# Mutating a minibinder against a chitin-binding type-3 domain-containing protein

The target was a chitin-binding type-3 domain-containing protein, or possibly one domain of it.

Target sequence: MRNDILEQAQEIRTSIDSVTGTLADADAAKNPMLFLPWEADTKYAVGDRRRHGGKVYKCLQAHTSQADWEPPAVPALWVVVNVSSPGTIDDPIQASRGMEYEYGKYYLDPEDKKTYLCKRLNETGTIVLYYLPHELIGQYFEEVT

Starting minibinder: MSVEEFVEEFRRRLKNLIRQAVEDLIREGVSVEEAIDLVIEEFLAIFGPYIDFLRSVAEEFREERRRQ

Predicted complex (target, then binder):
């Protein structure tokens, strides 16, 4: 691979690292793909933020993680950084690629500025999707007027 | 500039680099799908902690090529 391509890739990586270090929690919750994944056997400080399962979690107590201590399993150590919106038709959640989507909730697509309902047959619960709603019309999303 | 604008810019720039690297490999006789896989593998040294972000952008590029 050419060195100029690798240098530009490094610049992008540096820019992502810079942006994520300064994000407010509301913006972090909307952009899980910008955060490093949670990892086992890793030392965490209070306030560290990591991605797991399409959500961003914030560390509550300094610790070294273990394999069975994934953030959902250890609420004493990690709190989910929630999106501010309830996901109703009048107040949809802003969608992003890599987000955990909930069936029955409404999402605002940042590219086409339209609102979508997350729906697939009779599915319930959540799913992590690496696409925006307009990319999955008829599969996981229905456009609302 | 909003965070969403930064994300769109990061995705656009990365997709352009993926395109350039893939096109170079295609000129050398590598298939499109193999070229994409090789570019992802080369970028792991830089984007390894963000592998899901990298794969998401690569999939967007793959879908664009299918429409052409």
């Amino acid at each position: 691979m050419r060195n100029d391509i690798l240098e530009q890739a490094q610049e992008i990586r540096t820019s992502i690292d810079s942006v994520t270090g300064t994000l407010a929690d509301a913006d972090a919750a909307k952009n899980p793909m910008l955060f490093l994944p949670w990892e086992a056997d890793t030392k965490y400080a209070v306030g560290d933020r990591r991605r797991h399962g399409g959500k961003v979690y914030k560390c509550l107590q300094a610790h070294t993680s273990q394999a069975d201590w994934e953030p959902p399993a250890v609420p004493a150590l990690w709190v989910v950084v929630n999106v501010s919106s309830p996901g109703t038709i009048d107040d949809p959640i802003q969608a992003s690629r890599g987000m955990e989507y909930e069936y029955g909730k409404y999402y605002l697509d940042p590219e086409d500025k339209k609102t979508y309902l997350c729906k697939r047959l009779n599915e319930t619960g959540t799913i992590v999707l690496y696409y925006l709603p307009h990319e999955l019309i008829g599969q996981y999303f229905e456009e609302v007027t | 500039m909003s965070v969403e604008e930064f994300v769109e810019e990061f995705r656009r720039r990365l997709k352009n680099l993926i395109r350039q690297a893939v096109e170079d490999l295609i000129r050398e006789g590598v298939s499109v799908e193999e070229a994409i896989d090789l570019v992802i593998e080369e970028f792991l040294a830089i984007f390894g902690p963000y592998i899901d972000f990298l794969r998401s952008v690569a999939e967007e590029f793959r879908e664009e090529r299918r429409r052409q």

Every structure here was predicted, and every statement about binding rests on scoring those predicted interfaces, not on measurement.

## Helix 3 and the loop before it

Design 1 made the mutations F53Y/E60F in the binder's helix 3. Phe53 had packed against target Ile16 and Met33, and Glu60 had sat near the like-charged target Glu111. The design was a poorer predicted binder, so the starting sequence remained the baseline. Tyr53 kept only Met33, and Phe60 found no lasting partner. A hydroxyl may suit this nonpolar patch badly, though either mutation could have been responsible.

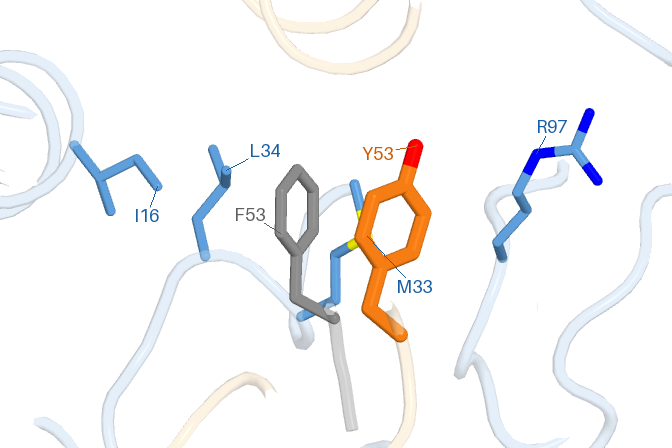
F53Y beside target Ile16, Met33 and Leu34, with the old side chain in gray, the new one in orange and target residues in blue. Throughout, dashed lines are the polar contacts of just the one model drawn; a bond that most other predictions lack is treated as absent in the text.

Design 2, D52T, replaced a helix 3 aspartate that formed a salt bridge with target Arg51 and also touched target Met33 and Tyr130. Computed binding went down, and the mutation was dropped. Thr52 retained only Met33. A neutral side chain cannot balance the arginine's charge, which probably explained the loss.

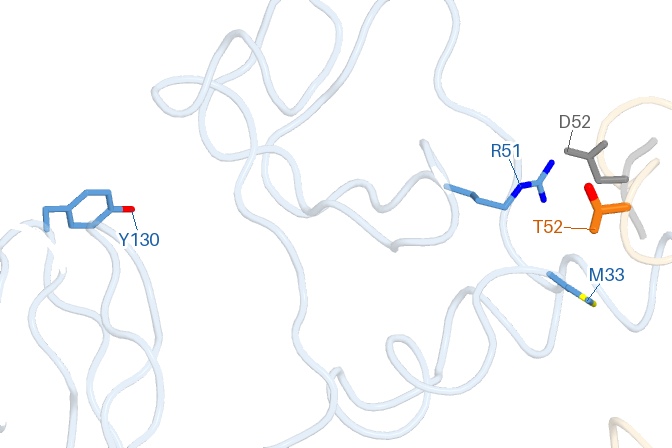
D52T with target Met33, Arg51 and Tyr130.

Design 3 combined P49G/F53L. The binder's loop residue Pro49 had rested on target Leu36, and Phe53 on target Ile16 and Met33. The pair was predicted to stabilize the complex and became the baseline. Gly49 only grazed the target and Leu53 lay against Met33, while binder Phe6 reached target Ile16 and binder Phe10 shifted toward target Ile12. A more flexible loop or a smaller side chain may have let the helices settle differently.

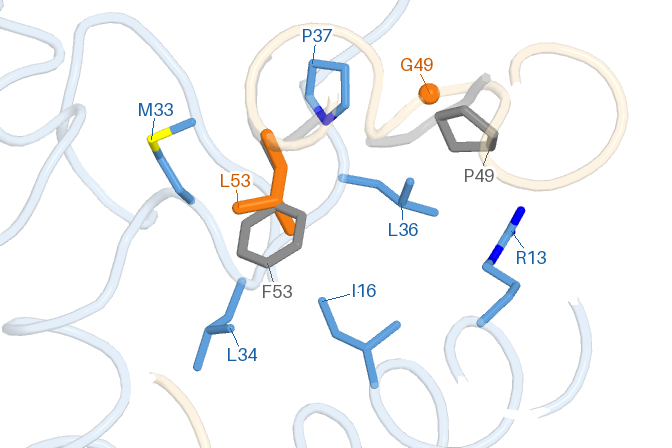
P49G/F53L near target Ile16, Met33, Leu36 and Pro37.

## Along the target's N-terminal helix

Design 4 introduced L14Y in the binder's helix 1, where the leucine had only brushed target Ile12. It came out far behind in the prediction and was discarded. Tyr14 made the same marginal contact, so the interface did not explain the result. The larger ring might have disturbed the binder's own core.

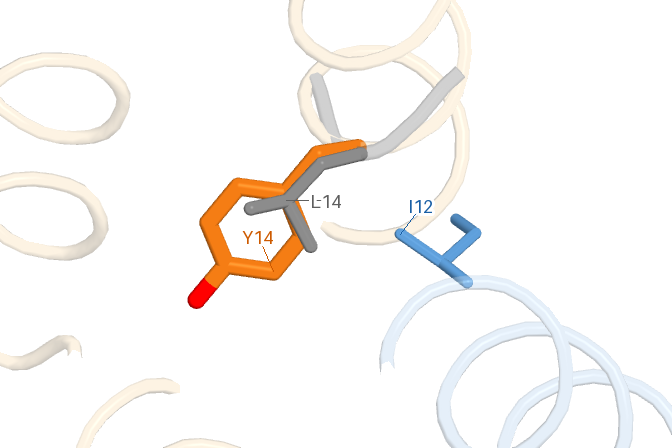
L14Y next to target Ile12.

Design 5 altered the binder's loop with G49R/Y50F. Gly49 had lightly touched target Leu36, Pro37 and Arg51. Tyr50 had packed against target Arg13, Ile16, Leu34, Phe35 and Leu36 and hydrogen-bonded to target Asp17. Computed binding fell sharply, and the baseline stood. The variant could not be placed reliably on the target. Phenylalanine lacks the hydroxyl that reached Asp17, and the new arginine might have been repelled by target Arg51, but both explanations were speculative.

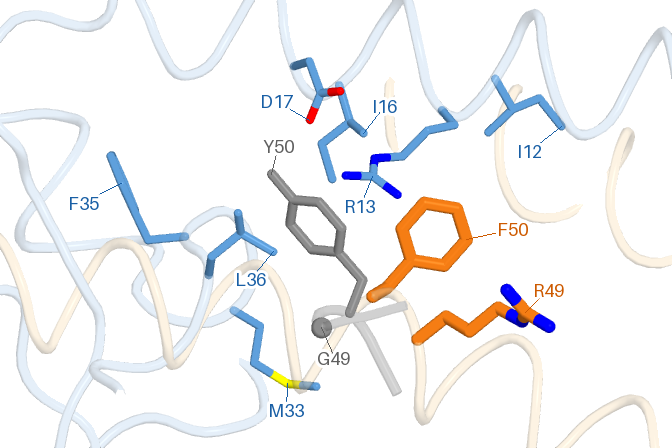
G49R/Y50F laid onto the earlier design's pose, near target Arg13, Ile16, Asp17 and Leu36.

In design 6, the mutations were E4R/F47Q. Binder Glu4 had a salt bridge to target Lys30 and a hydrogen bond to target Gln94, while Phe47 in binder helix 2 covered target Ala9, Ile12 and Arg13. This much poorer predicted binder was set aside. Its position on the target was too uncertain to yield contacts. Reversing a paired charge and making a hydrophobic contact polar were both plausible causes.

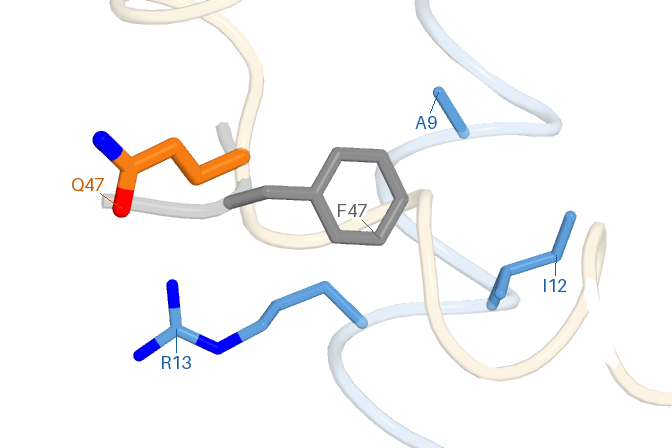
F47Q laid onto the earlier design's pose, with target Ala9, Ile12 and Arg13.

Design 7 carried F10L/A21R in binder helix 1. Phe10 had lain on target Ile12 and Ile16, and Ala21 on target Met1. Computed binding went up, and both mutations entered the baseline. The new side chains kept the same partners, while binder Val39 and Glu42 lost touch with Met1. Leucine may have fitted the isoleucines more comfortably, or arginine's long stem may have covered Met1 better, but the contacts gave no clear reason.

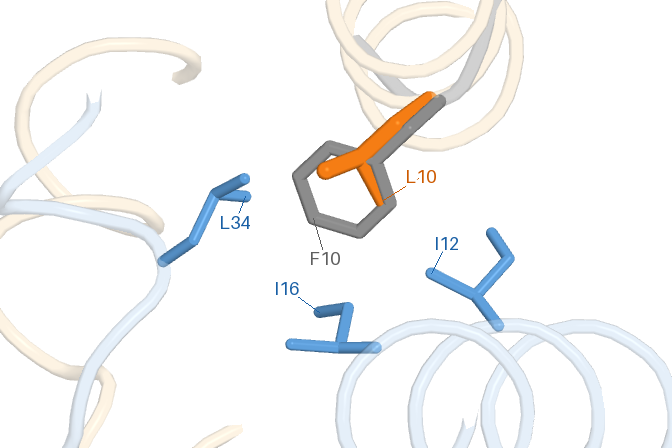
F10L with target Ile12, Ile16 and Leu34.

Design 8, D24E, lengthened the helix 1 residue that formed a salt bridge with target Arg2. The mutation was predicted to be harmless but no help, so Asp24 stayed. Glu24 preserved the bridge and added some packing against Arg2. Two flexible, oppositely charged side chains could apparently absorb the extra length.

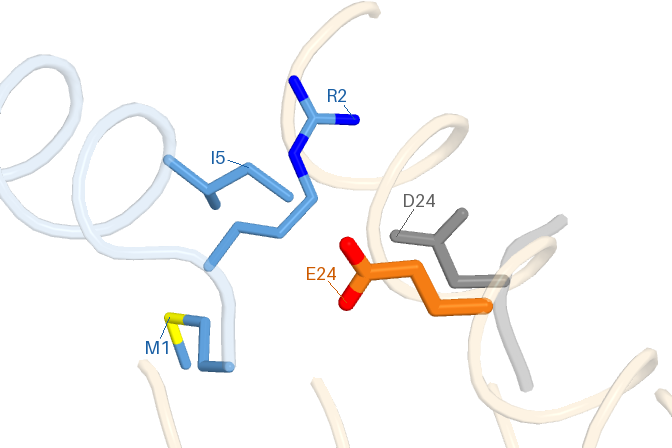
D24E beside target Met1, Arg2 and Ile5.

## The loop and the helix 1 contacts

Design 9 made the single mutation Y50R. The binder's tyrosine had spanned target Arg13, Ile16 and Leu34 through Leu36, with a hydrogen bond to target Asp17. The design came out ahead in the prediction and took over as the baseline. Arg50 formed a salt bridge with Asp17, hydrogen-bonded to the Leu34 backbone and still packed on Leu34, Phe35 and Leu36. A charged tip on a long nonpolar stem seemed to suit this mixed site well enough to outweigh the nearby positive charge of target Arg13.

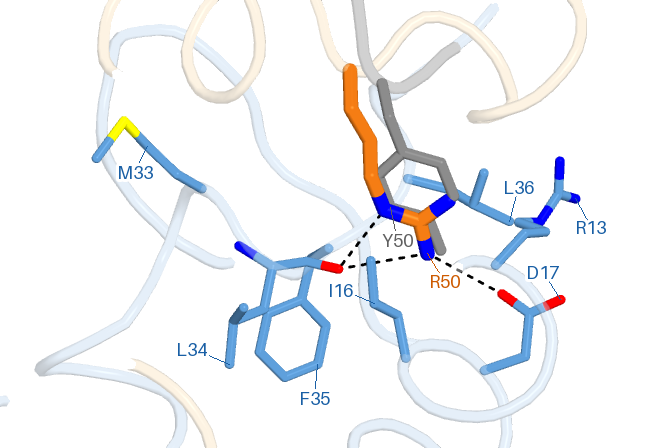
Y50R among target Arg13, Asp17, Leu34, Phe35 and Leu36.

Design 10 paired F6Q/I46F. Binder Phe6 had covered target Ser15, Ile16 and Val19. Binder Ile46 had packed on target Leu6, Ala9 and Gln10, with a backbone hydrogen bond to target Arg13. Computed binding was about unchanged, and neither mutation was kept. Gln6 barely reached Val19, and Phe46 kept only the backbone bond. Binder Leu10 picked up Ser15 and Val19, perhaps making up for the missing ring.

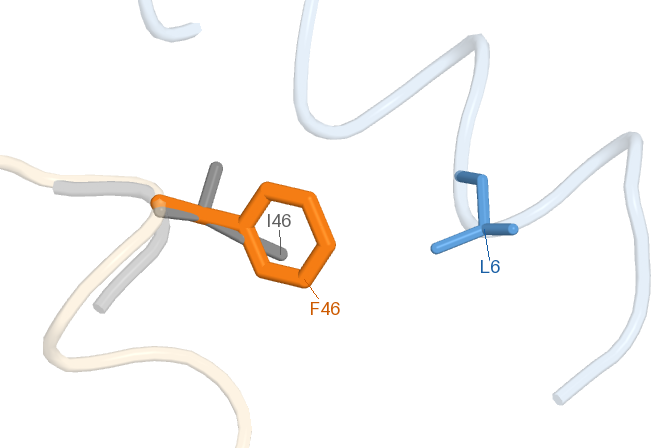
I46F near target Leu6, with the old binder laid onto the new pose.

Design 11 tested V7D/R50M. Binder Val7 had touched target Leu34, and Arg50 had held target Asp17 and the Leu34 backbone. The pair was predicted to destabilize the complex and was rejected. Asp7 hardly touched Leu34, while Met50 packed on target Ile16, Leu34 and Leu36 without any polar bond. Losing the salt bridge and placing a charge beside a leucine could each have contributed.

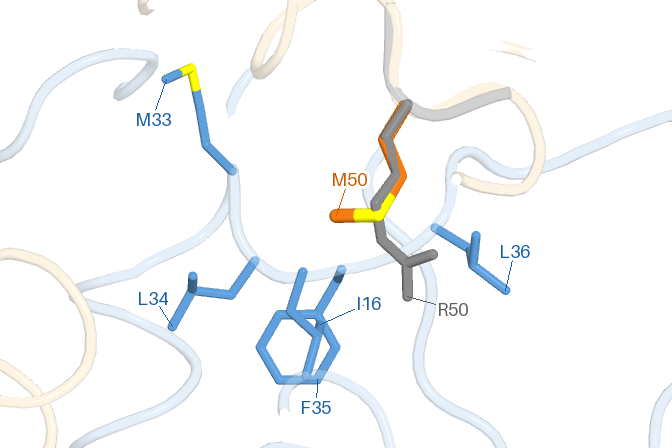
R50M with target Ile16, Leu34 and Leu36, with the old binder laid onto the new pose.

Design 12 put large aromatics on binder helix 1 with V3Y/D24W. Val3 had packed against target Leu23 and Asp27, and Asp24 had paired with target Arg2. Computed binding dropped, leaving the baseline in place. Tyr3 kept only Asp27, Trp24 had no consistent contact, and binder Gln20 lost its hydrogen bond to Arg2. The added bulk seemed to offer nothing in return for the contacts it displaced.

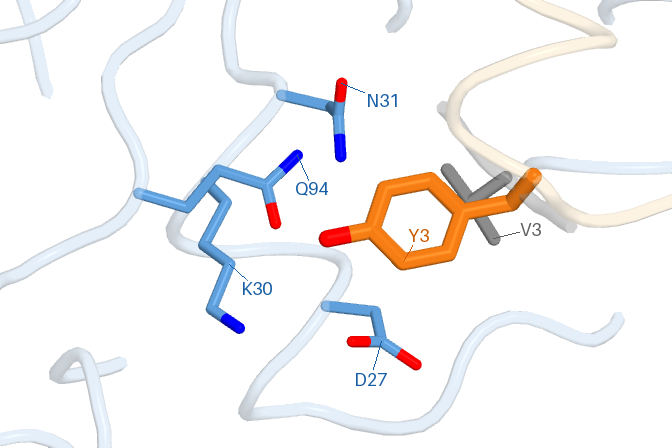
V3Y near target Asp27, Lys30 and Asn31, with the old binder laid onto the new pose.

Design 13 exchanged two binder arginines through R13L/R50N. Binder Arg13 had bridged to target Glu11 and packed on target Ile12, while Arg50 had bridged to target Asp17. The result was a poorer predicted binder and was not carried forward. Leu13 kept Ile12, and Asn50 hydrogen-bonded to target Arg13 and the backbone of target Met33 and Leu34. These neutral bonds apparently could not make up for the lost salt bridges and loop packing.

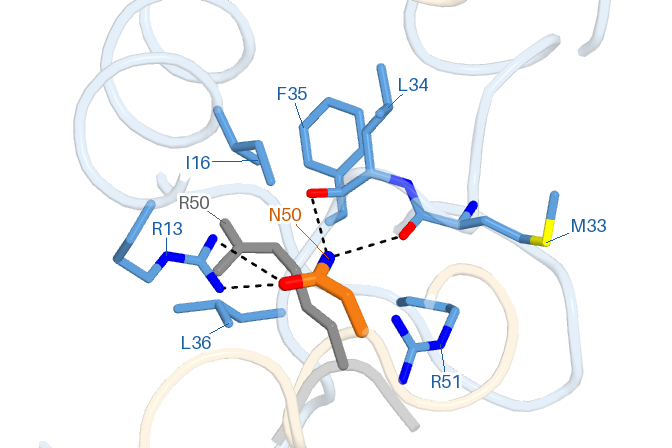
R50N with target Arg13, Met33 and Leu34.

## The target's N-terminus and the patch around Ile16

Design 14 replaced two binder phenylalanines with F6M/F43L. Phe6 had lain over target Ser15, Ile16 and Val19, and Phe43 in helix 2 over target Met1 and Ile5. It came out level in the prediction, so the baseline was unchanged. Met6 made no persistent contact, and Leu43 only skimmed target Met1 and Ala9. As in design 10, binder Leu10 took over Ser15 and Val19, suggesting that it could stand in for Phe6.

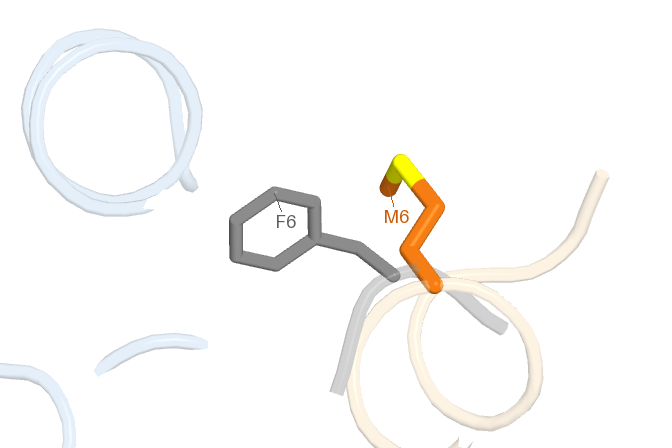
F6M, with the old binder laid onto the new pose and no target residue close enough to draw.

Design 15, E42D, shortened a helix 2 side chain that had rested on target Met1. The mutation was predicted to be neutral and was not adopted. Asp42 no longer held that contact, which therefore seemed to contribute little.

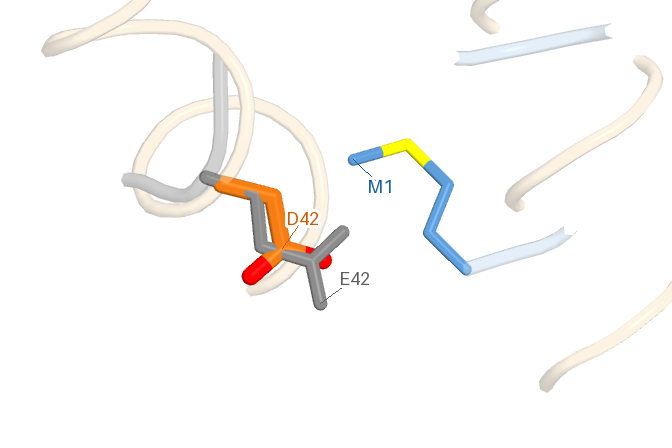
E42D beside target Met1.

Design 16 returned to binder helix 3 with L53Y. In the current baseline, Leu53 only lightly touched target Ile16 and Met33. The mutation was predicted to be very harmful, and leucine stayed. Tyr53 packed on target Ile16, Met33 and Leu34, but binder Arg50 lost its packing on target Leu34 and Phe35. The bulky, polar-tipped ring may have crowded the loop. Design 1 had also fared worse with tyrosine here, and this time the mutation acted alone.

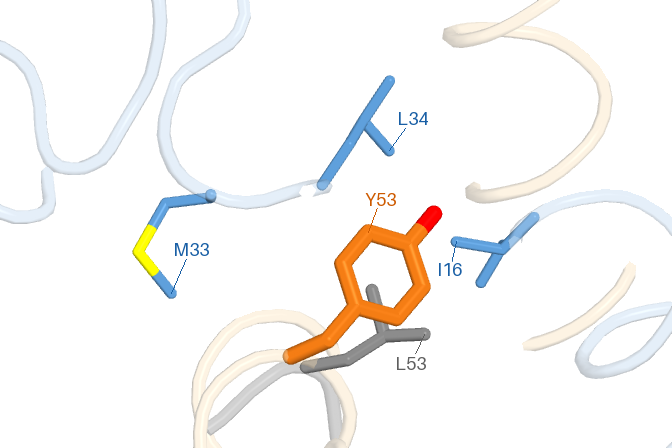
L53Y against target Ile16, Met33 and Leu34, with the old binder laid onto the new pose.

Design 17 made Q20D/R21Q in binder helix 1. Gln20 had hydrogen-bonded to target Arg2, and Arg21 had packed on target Met1. Computed binding held steady, and the baseline was retained. Asp20 touched target Ile5 instead of Arg2, while Gln21 stayed on Met1. Neither the hydrogen bond nor a positive charge at position 21 appeared essential.

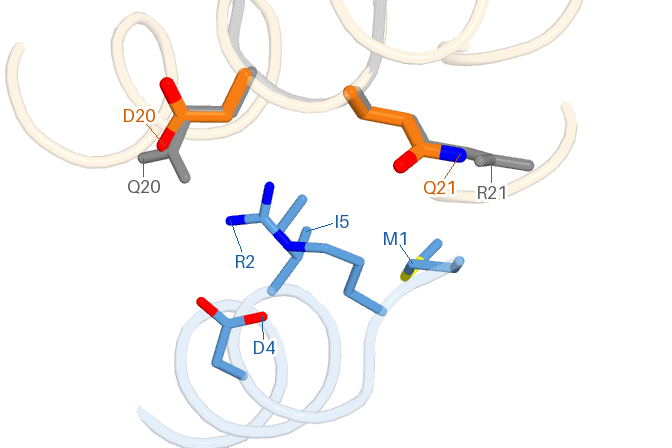
Q20D/R21Q near target Met1, Arg2, Asp4 and Ile5.

Design 18 was R50L alone, removing the binder arginine that bonded to target Asp17 and the Leu34 backbone. It fell behind in the prediction, so Arg50 remained. Leu50 packed on target Arg13, Ile16, Phe35 and Leu36 but could form neither polar bond. Together with the methionine and asparagine variants, this suggested that the site favored having both packing and a partner for Asp17.

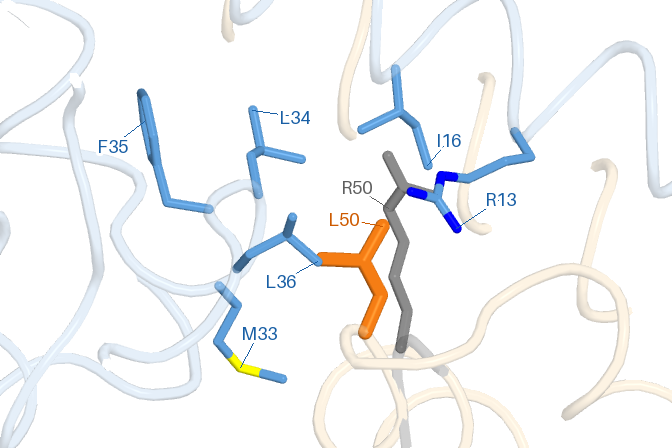
R50L among target Arg13, Ile16, Phe35 and Leu36, with the old binder laid onto the new pose.

Design 19 combined F47L/L53S. Binder Phe47 had packed on target Ala9, Ile12, Arg13 and Ile16, and Leu53 had grazed target Ile16 and Met33. The pair was predicted to destabilize the complex severely and was discarded. Leu47 kept only target Arg13, Ser53 had no regular contact, and binder Gln20 and Asp24 lost their bonds to target Arg2. Shrinking both side chains probably left the hydrophobic center poorly covered, although their separate effects were unknown.

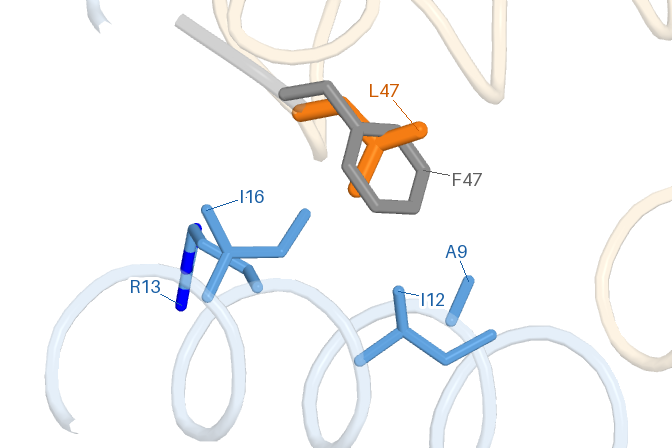
F47L with target Ala9, Ile12, Arg13 and Ile16.

## What the target wants from a binder

The best overall was design 9, carrying F10L/A21R/P49G/Y50R/F53L. It was a far better predicted binder than the starting sequence, and its interface was modelled with confidence.

Final sequence: MSVEEFVEELRRRLKNLIRQRVEDLIREGVSVEEAIDLVIEEFLAIFGGRIDLLRSVAEEFREERRRQ

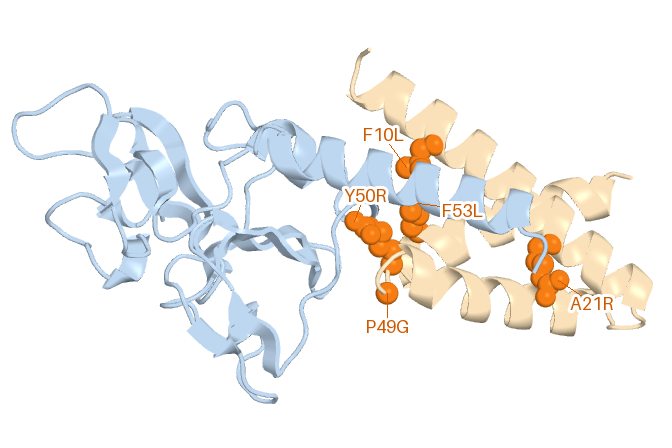
The final complex, with the target in pale blue, the binder in pale orange and the side chains that differ from the start as orange spheres.

The predictions favored hydrophobic cover along the target's N-terminal helix, with binder Leu10 and Phe47 over target Ile12 and Ile16, and binder Leu17 over target Ile5 and Ala9. Both designs that replaced Phe47 fared much worse, though each carried a second mutation. The predictions also leaned toward medium-sized nonpolar residues at binder positions 14 and 53, and toward Gly49, which arrived together with Leu53.

Around that center, they favored complementary charges. The clearest cases were binder Arg50, which paired with target Asp17 while packing on the target's Leu34 to Leu36 stretch, and binder Asp52, which paired with target Arg51. Paired mutations gave weaker support for binder Arg13 opposite target Glu11, and for an acid at binder position 24 opposite target Arg2, where aspartate and glutamate served about equally. Binder positions 6, 20, 21, 42, 43 and 46 tolerated the substitutions tried.

The changes to avoid, according to the predictions, were tyrosine at binder position 14 or 53, removing the charge at 50 or 52, and shrinking 47 and 53 together.